# Shaping a nanobody against NXNL2

One arginine stands out on a helix of our target, human nucleoredoxin-like protein 2 (NXNL2): five residues of the starting nanobody gather around it. Every structure and binding effect here comes from computation rather than measurement.

The target: MVDILGERHLVTCKGATVEAEAALQNKVVALYFAAARCAPSRDFTPLLCDFYTALVAEARRPAPFEVVFVSADGSSQEMLDFMRELHGAWLALPFHDPYRHELRKRYNVTAIPKLVIVKQNGEVITNKGRKQIRERGLACFQDWVEAADIFQNFSV

The starting nanobody: QLQLVESGGGLVQPGGSLRLSCEASGFTFSEYAMGWYRQAPGKQRELVAFITSGGSTNYADSVKGRFTISRDNAKNTVYLQMNSLRPEDTAIYYCAAGEYTIEWDSGSYEVTYDYWGKGTPVTVSS

A model of the two together, with the target as the first chain:
Amino acid sequence: MVDILGERHLVTCKGATVEAEAALQNKVVALYFAAARCAPSRDFTPLLCDFYTALVAEARRPAPFEVVFVSADGSSQEMLDFMRELHGAWLALPFHDPYRHELRKRYNVTAIPKLVIVKQNGEVITNKGRKQIRERGLACFQDWVEAADIFQNFSV
Amino acid sequence: QLQLVESGGGLVQPGGSLRLSCEASGFTFSEYAMGWYRQAPGKQRELVAFITSGGSTNYADSVKGRFTISRDNAKNTVYLQMNSLRPEDTAIYYCAAGEYTIEWDSGSYEVTYDYWGKGTPVTVSS
Repeated sequence: MVDILGERHLVTCKGATVEAEAALQNKVVALYFAAARCAPSRDFTPLLCDFYTALVAEARRPAPFEVVFVSADGSSQEMLDFMRELHGAWLALPFHDPYRHELRKRYNVTAIPKLVIVKQNGEVITNKGRKQIRERGLACFQDWVEAADIFQNFSV
Repeated sequence: QLQLVESGGGLVQPGGSLRLSCEASGFTFSEYAMGWYRQAPGKQRELVAFITSGGSTNYADSVKGRFTISRDNAKNTVYLQMNSLRPEDTAIYYCAAGEYTIEWDSGSYEVTYDYWGKGTPVTVSS
């Protein structure tokens, strides 16, 4: 479980609520800071979706990986539309949860999109997740899971 | 590693045209923002144009309407069509590849370039 999201609730693109602890425990977590009206976010999101789908949604043995979208959108409708249009089947902080702003400050996110890969305790594995996926594809996940000290069988 | 090789520079008279090419070697070219920068002797390197992975373009005011950036992802190549050239366009032109973002507070594009070419010289004179 990522300690920074403890007892919070997360949402799916269909509006379902899940417990952050249950959804994130024993996983590498990618915090995805982005917005629908941000052109570079829209350009990157399909690549992240392909990455996530290959590791989790279409894998015979899903990797211990989850994405938590931290929206910089101006409304909940913009956030939801963005998720439905371009996102993979990952999770998000609710639009009205003010913790979105606290996470931005904690990880010093001054520009978007930003993909921060974290351990269960919130410690940064890399703040260059976007670049690593772009340059190395699925291979970068092996480094992340090793750094997170997670031992679980999965397909890559 | 992504490598960038520029070509198409040379000597041209004022009012003339040149087309610069920058060929990338790398399997993820389509995911990079690509830019053209120039540096005249004794001056700082300055943005000329960039094109996002999604195809959106941005130009320096000094070249707007005269230069056109484009990309061909199938050929891993970015182009700069330079028309109506002026003596002040004389510089070494560099291709760059990187990551673009929107700064949270200002809404401005910000580009961090990971890779640079060696440059191709352009001289505009009589």

Numbering runs sequentially along each chain, without an antibody scheme, and changes always belong to the binder. Our arginine is target Arg134, which forms salt bridges with binder Glu99 and Asp114. Nearby, binder Ile102 and Trp104 in CDR3 pair backbones with target Ile112 and Thr110.

## p.Glu31Asp, p.Glu103Thr and p.Glu110Tyr

Bottom line on this trio: predicted binding is essentially unaffected. The shorter Asp31 in CDR1 gains salt bridges to target Arg130 and Arg134, and binder Tyr110 meets target Ala111. Losses elsewhere, including binder Tyr100's hydrogen bond to target Asp43, may offset that. We keep the starting design.

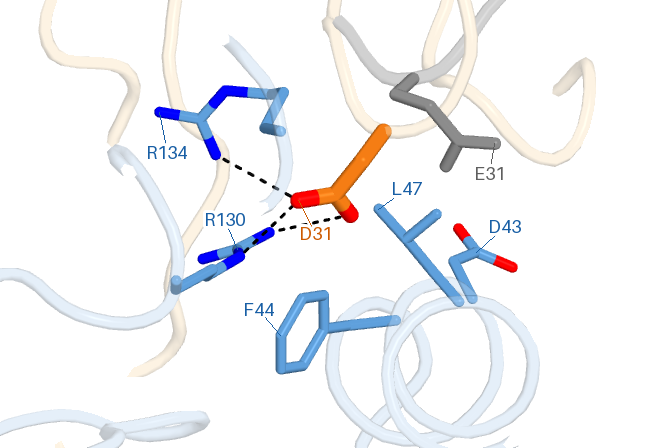
Here is p.Glu31Asp near target Arg130 and Arg134, with the old side chain gray, the new orange and target residues blue. These views use one predicted model apiece and draw its polar contacts as dashes; some don't hold up in repeat predictions, and the text doesn't count them.

## p.Glu31Asp and p.Thr112Tyr

Assuming the binder acquires both, we expect a far less stable complex. Binder Thr112 has no steady contact to lose, and this candidate cannot be placed reliably, so contacts offer no explanation.

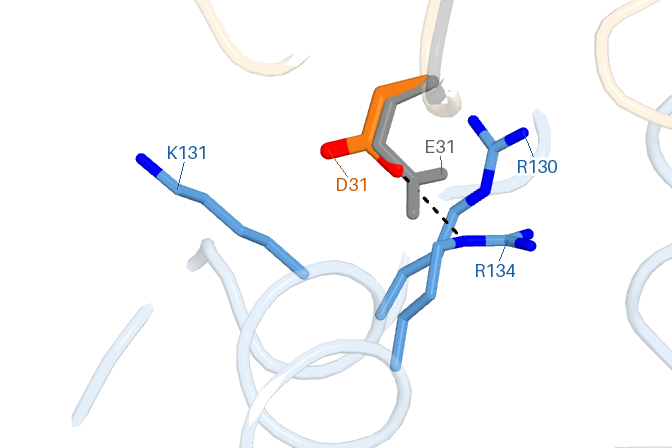
We see p.Glu31Asp near target Arg130, Lys131 and Arg134, with the old binder overlaid on the new pose.

## p.Glu31Asp and p.Val111Tyr

After these changes, predicted affinity is about the same. Binder Asp31 again bridges the two target arginines, to no evident benefit, while neither side chain at binder position 111 steadily reaches the target.

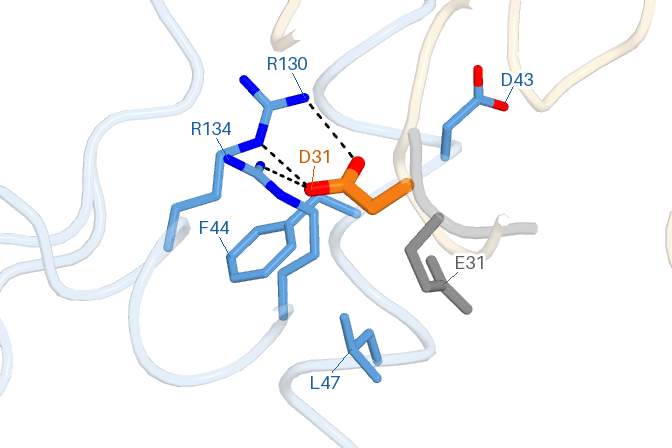
This is p.Glu31Asp beside target Phe44, Arg130 and Arg134.

## p.Glu31Asp and p.Trp104Met

With this pair in place, the target is predicted to be engaged better than by the starting design. Binder Asp31 keeps glutamate's contacts. Flexible Met104 retains the backbone bond and trades target Ala72 and Val109 for packing against Thr110. We cannot divide the credit, and both carry forward.

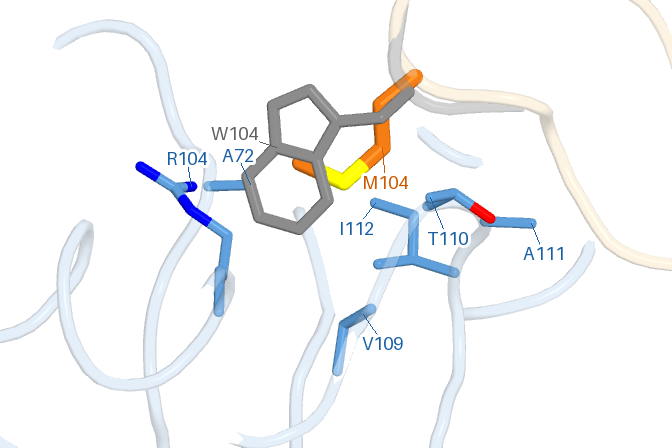
Here p.Trp104Met sits among target Arg104, Thr110 and Ile112.

## p.Glu103Val and p.Met104Trp

This double change hurts predicted binding. Binder Trp104 recovers target Ala72 and Val109, while binder Val103, like glutamate, only grazes the surface. These contacts do not explain the decline.

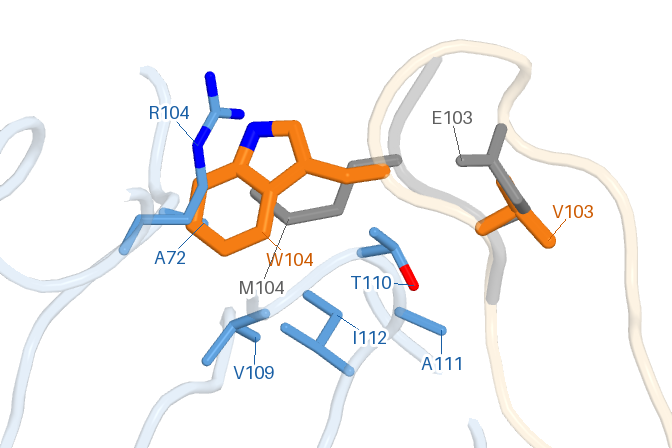
We see p.Met104Trp and p.Glu103Val near target Ala72, Thr110 and Ala111.

## p.Met104Tyr

Now p.Met104Tyr is evaluated alone, and the modelled binder is looser than the best design so far. Tyrosine reaches target Ala72 but loses Ile112. Methionine and tryptophan both touch that hydrophobic side chain, which suggests it matters.

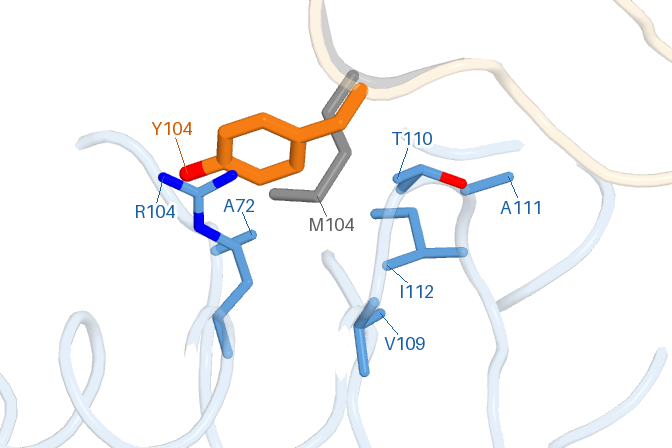
This is p.Met104Tyr with target Ala72, Arg104 and Ile112.

## p.Met104Trp and p.Glu110Tyr

Bottom line on this pair: slightly improved predicted binding. The broad indole adds target Phe33, Ala72 and Val109. Binder Tyr110 finds no lasting partner, but Asp31 gains salt bridges to target Arg130 and Arg134. We keep both changes.

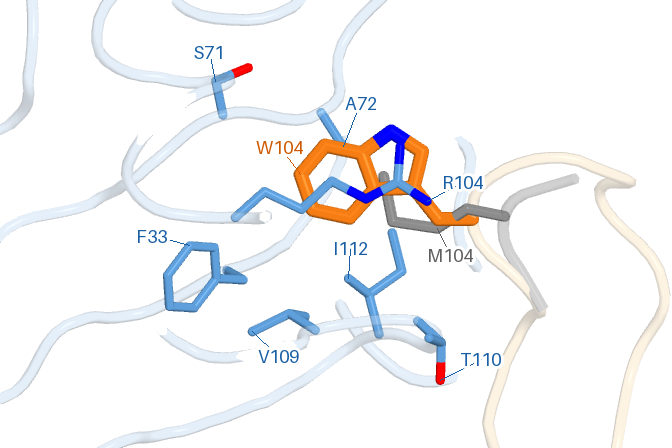
Here p.Met104Trp faces target Phe33, Ala72 and Val109.

## p.Ser53Thr and p.Tyr110Glu

If the binder acquires these two, the complex is expected to be less stable. In CDR2, Thr53 hydrogen-bonds to target Asp43, which serine only brushes. However, binder Asp31 loses both salt bridges, perhaps the greater cost.

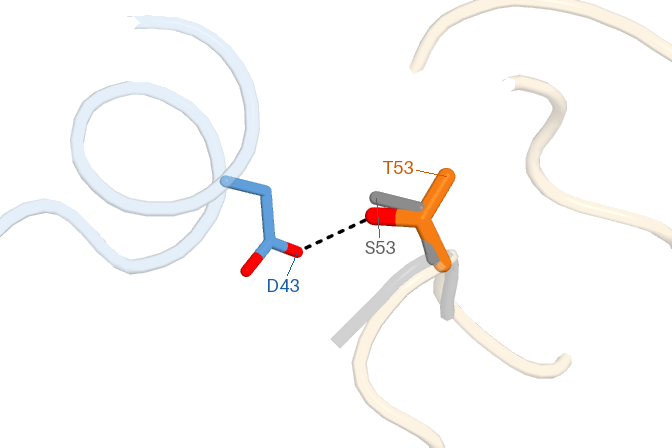
We see p.Ser53Thr beside target Asp43.

## p.Ser53Met and p.Tyr110Glu

After this pair, computed affinity is far lower. Binder Met53 rests against target Asp43, and binder Asp31 again loses its bridges. Covering a carboxylate with a nonpolar chain may be costly, though neither change is isolated.

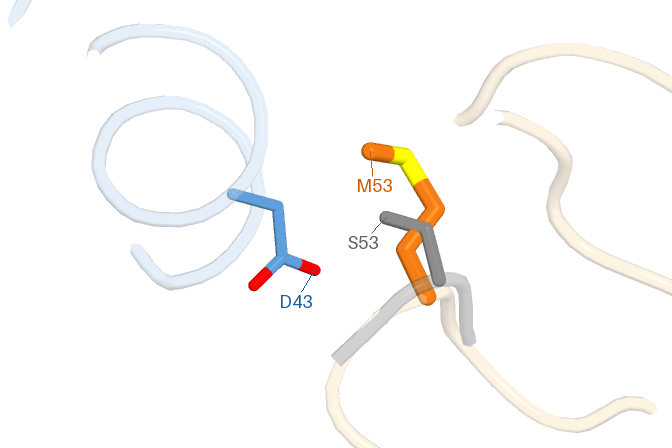
This is p.Ser53Met beside target Asp43.

## p.Tyr109Trp and p.Tyr110Glu

With both in place, predicted engagement roughly matches the best design so far. Binder Trp109 reaches target Ala39 and Pro40, where tyrosine has no steady hold, and binder Glu110 skims target Ala111. Meanwhile binder Trp104 loses target Phe33, possibly cancelling the gain. Neither change stays.

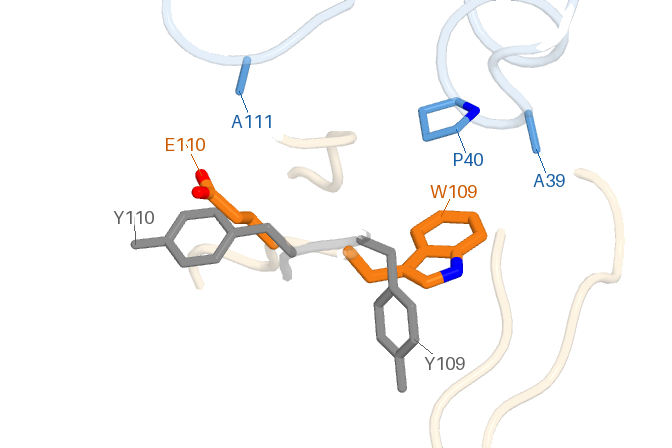
Here are p.Tyr109Trp and p.Tyr110Glu with target Ala39, Pro40 and Ala111.

## p.Ile102Met

The p.Ile102Met change helps predicted binding. Methionine keeps the backbone bond and the contact with target Cys38, while shifting its packing from target Pro40 to Ile112. An unbranched chain plausibly fits this hydrophobic spot better. Binder Tyr109 also picks up target Arg37 and Ala39. We carry Met102 forward.

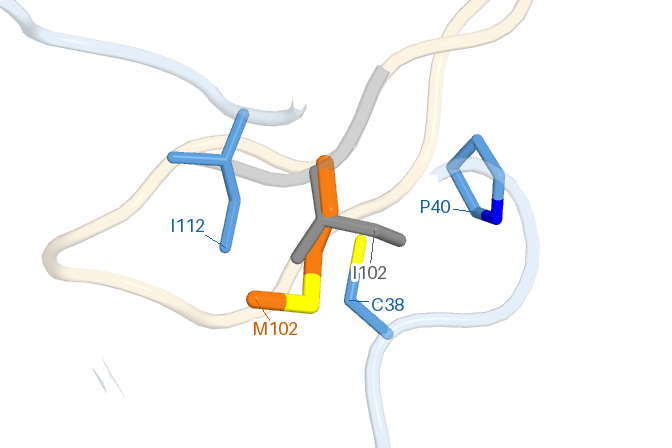
We see p.Ile102Met among target Cys38, Pro40 and Ile112.

## p.Ser53Arg, p.Met102Ile and p.Tyr110Glu

This trio is up for evaluation, and the result is a far looser binder in the model. Binder Arg53 bonds to the backbone of target Asp43 without pairing its charge. Binder Ile102 gives up packing against target Ile112, and binder Asp31 loses its bridges. Any of these could contribute.

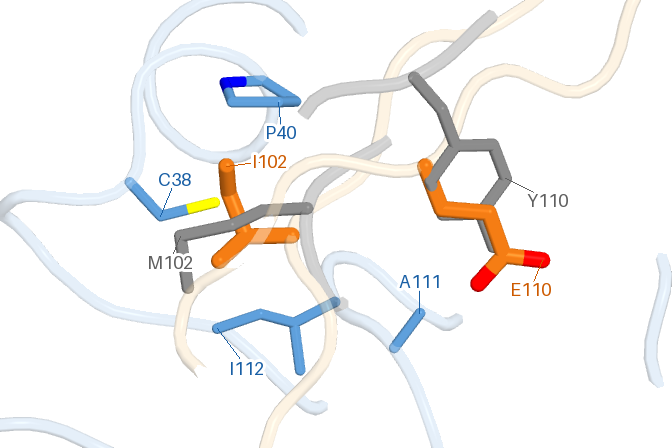
Here are p.Met102Ile and p.Tyr110Glu near target Cys38, Ala111 and Ile112.

## p.Glu103His

Bottom line on p.Glu103His: predicted binding hardly moves. Either side chain only skims target Thr110 and Ala111, which may explain the indifference. Glutamate stays.

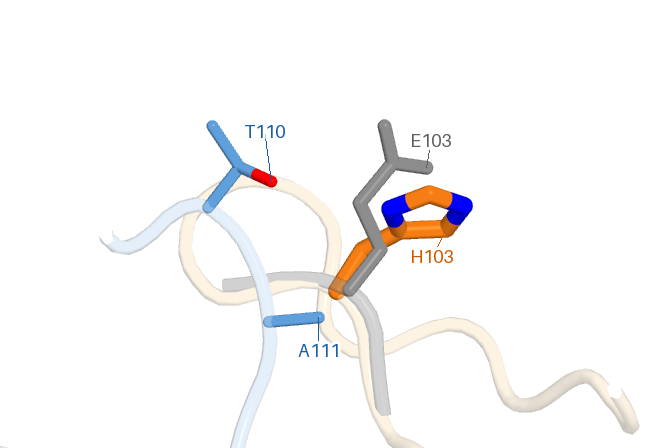
This is p.Glu103His beside target Thr110 and Ala111.

## p.Ser56Arg, p.Met102Ile and p.Tyr110Glu

Assuming the binder takes all three, we expect a slightly less stable complex. Unlike serine, binder Arg56 reaches target Ala39 and forms a salt bridge with Asp43. That may partly repay the packing against target Ile112 and Ala111 that the two reversions surrender.

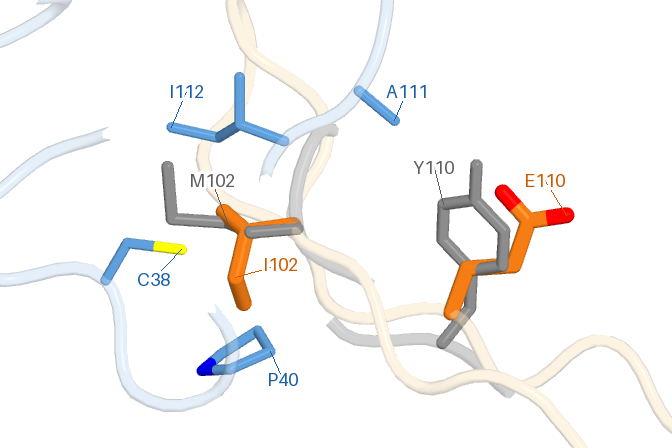
We see p.Met102Ile and p.Tyr110Glu with target Pro40, Ala111 and Ile112.

## p.Ser30Arg

After p.Ser30Arg, predicted affinity is higher. Serine in CDR1 scarcely reaches target Arg134, whereas arginine lies along target Leu47 and forms a salt bridge with Asp50. Its length and positive tip seem to suit a hydrophobic patch beside an acid. We keep it.

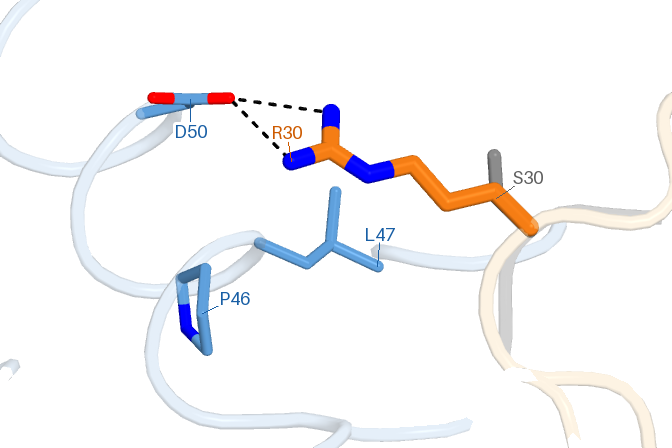
Here p.Ser30Arg faces target Pro46, Leu47 and Asp50.

## p.Arg30Ser, p.Met102Ile and p.Tyr110Thr

With these in place, modelled engagement is worse than for the best design so far. The bridge to target Asp50 disappears, along with packing from binder positions 102 and 110 onto target Ile112 and Ala111. That fits with undoing two individually favorable changes.

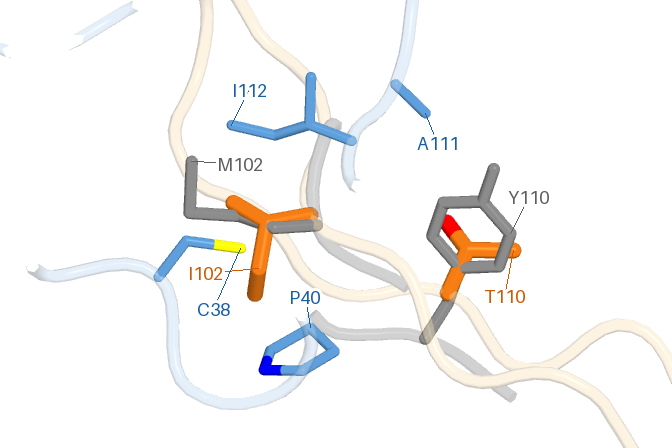
These are p.Met102Ile and p.Tyr110Thr near target Cys38, Ala111 and Ile112.

## p.Phe27Tyr and p.Ser53Tyr

This double change helps predicted binding slightly. Binder Phe27 has no steady contact by now, but Tyr27 lies against target Glu135, Arg136 and Gly137. Binder Tyr53 leans on target Asp43. The added aromatic surface may just outweigh losses such as binder Tyr32's hydrogen bond to target Glu135. Both carry forward.

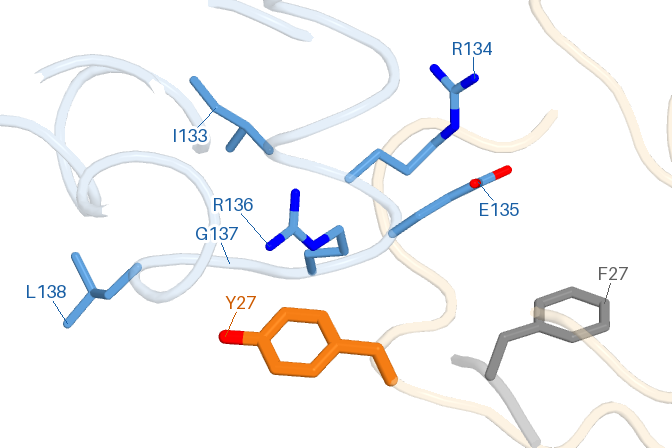
We see p.Phe27Tyr beside target Glu135, Arg136 and Gly137.

## p.Trp104Met

Here p.Trp104Met is evaluated alone, and the candidate is predicted to bind about as tightly as the best design so far. Methionine exchanges target Phe33 and Ala72 for Thr110 and Ala111. It preserves the backbone bond and packing against target Ile112, which may be what counts. Tryptophan stays.

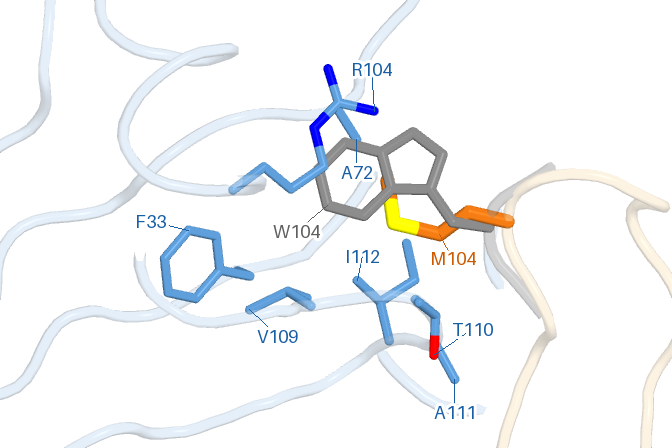
This is p.Trp104Met among target Phe33, Thr110 and Ile112.

## p.Asp31Glu and p.Asp105Gln

Bottom line on these two: slightly poorer predicted binding. Binder Glu31 keeps both arginine bridges, but neutral Gln105 loses aspartate's bridge to target Arg104. That loss is the likelier cause, though it is not tested separately.

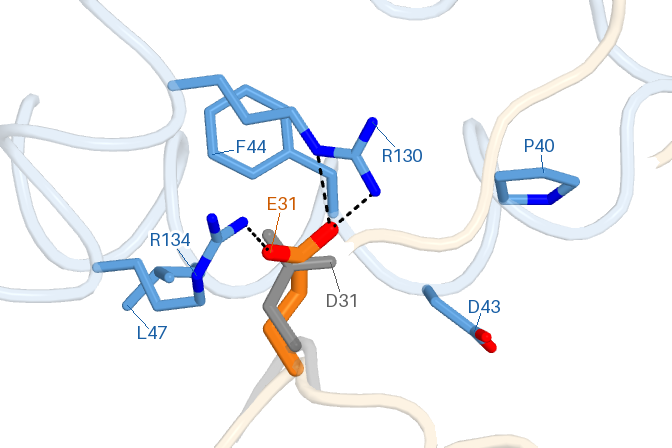
Here is p.Asp31Glu near target Leu47, Arg130 and Arg134.

## What this target wants

The best design overall combines p.Phe27Tyr, p.Ser30Arg, p.Glu31Asp, p.Ser53Tyr, p.Ile102Met and p.Glu110Tyr. It is predicted to bind far better than the start, through a confidently modelled interface.

Its sequence: QLQLVESGGGLVQPGGSLRLSCEASGYTFRDYAMGWYRQAPGKQRELVAFITYGGSTNYADSVKGRFTISRDNAKNTVYLQMNSLRPEDTAIYYCAAGEYTMEWDSGSYYVTYDYWGKGTPVTVSS

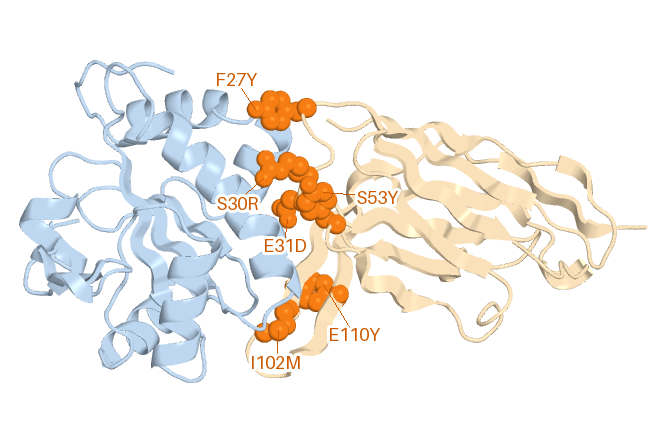
The whole complex shows the target in pale blue and the binder in pale orange, with side chains that differ from the start as orange spheres.

The predictions favor a CDR3 that pairs backbones with target Thr110 and Ile112 and packs hydrophobic side chains alongside: methionine at binder position 102, and tryptophan or methionine at 104.

Around that core, they favor matched charges. Binder Asp31 and Glu99 face target Arg130 and Arg134, binder Asp105 faces target Arg104, and binder Arg30 reaches target Asp50. Binder Arg30 and Met102 have the clearest support, since each helps alone. Tyrosines at binder positions 27, 53 and 110 bring only slight gains, always in company.

The predictions discourage tyrosine at binder position 104. They also warn against tyrosine at 112 and threonine, methionine or arginine at 53, although that evidence comes only from combined changes.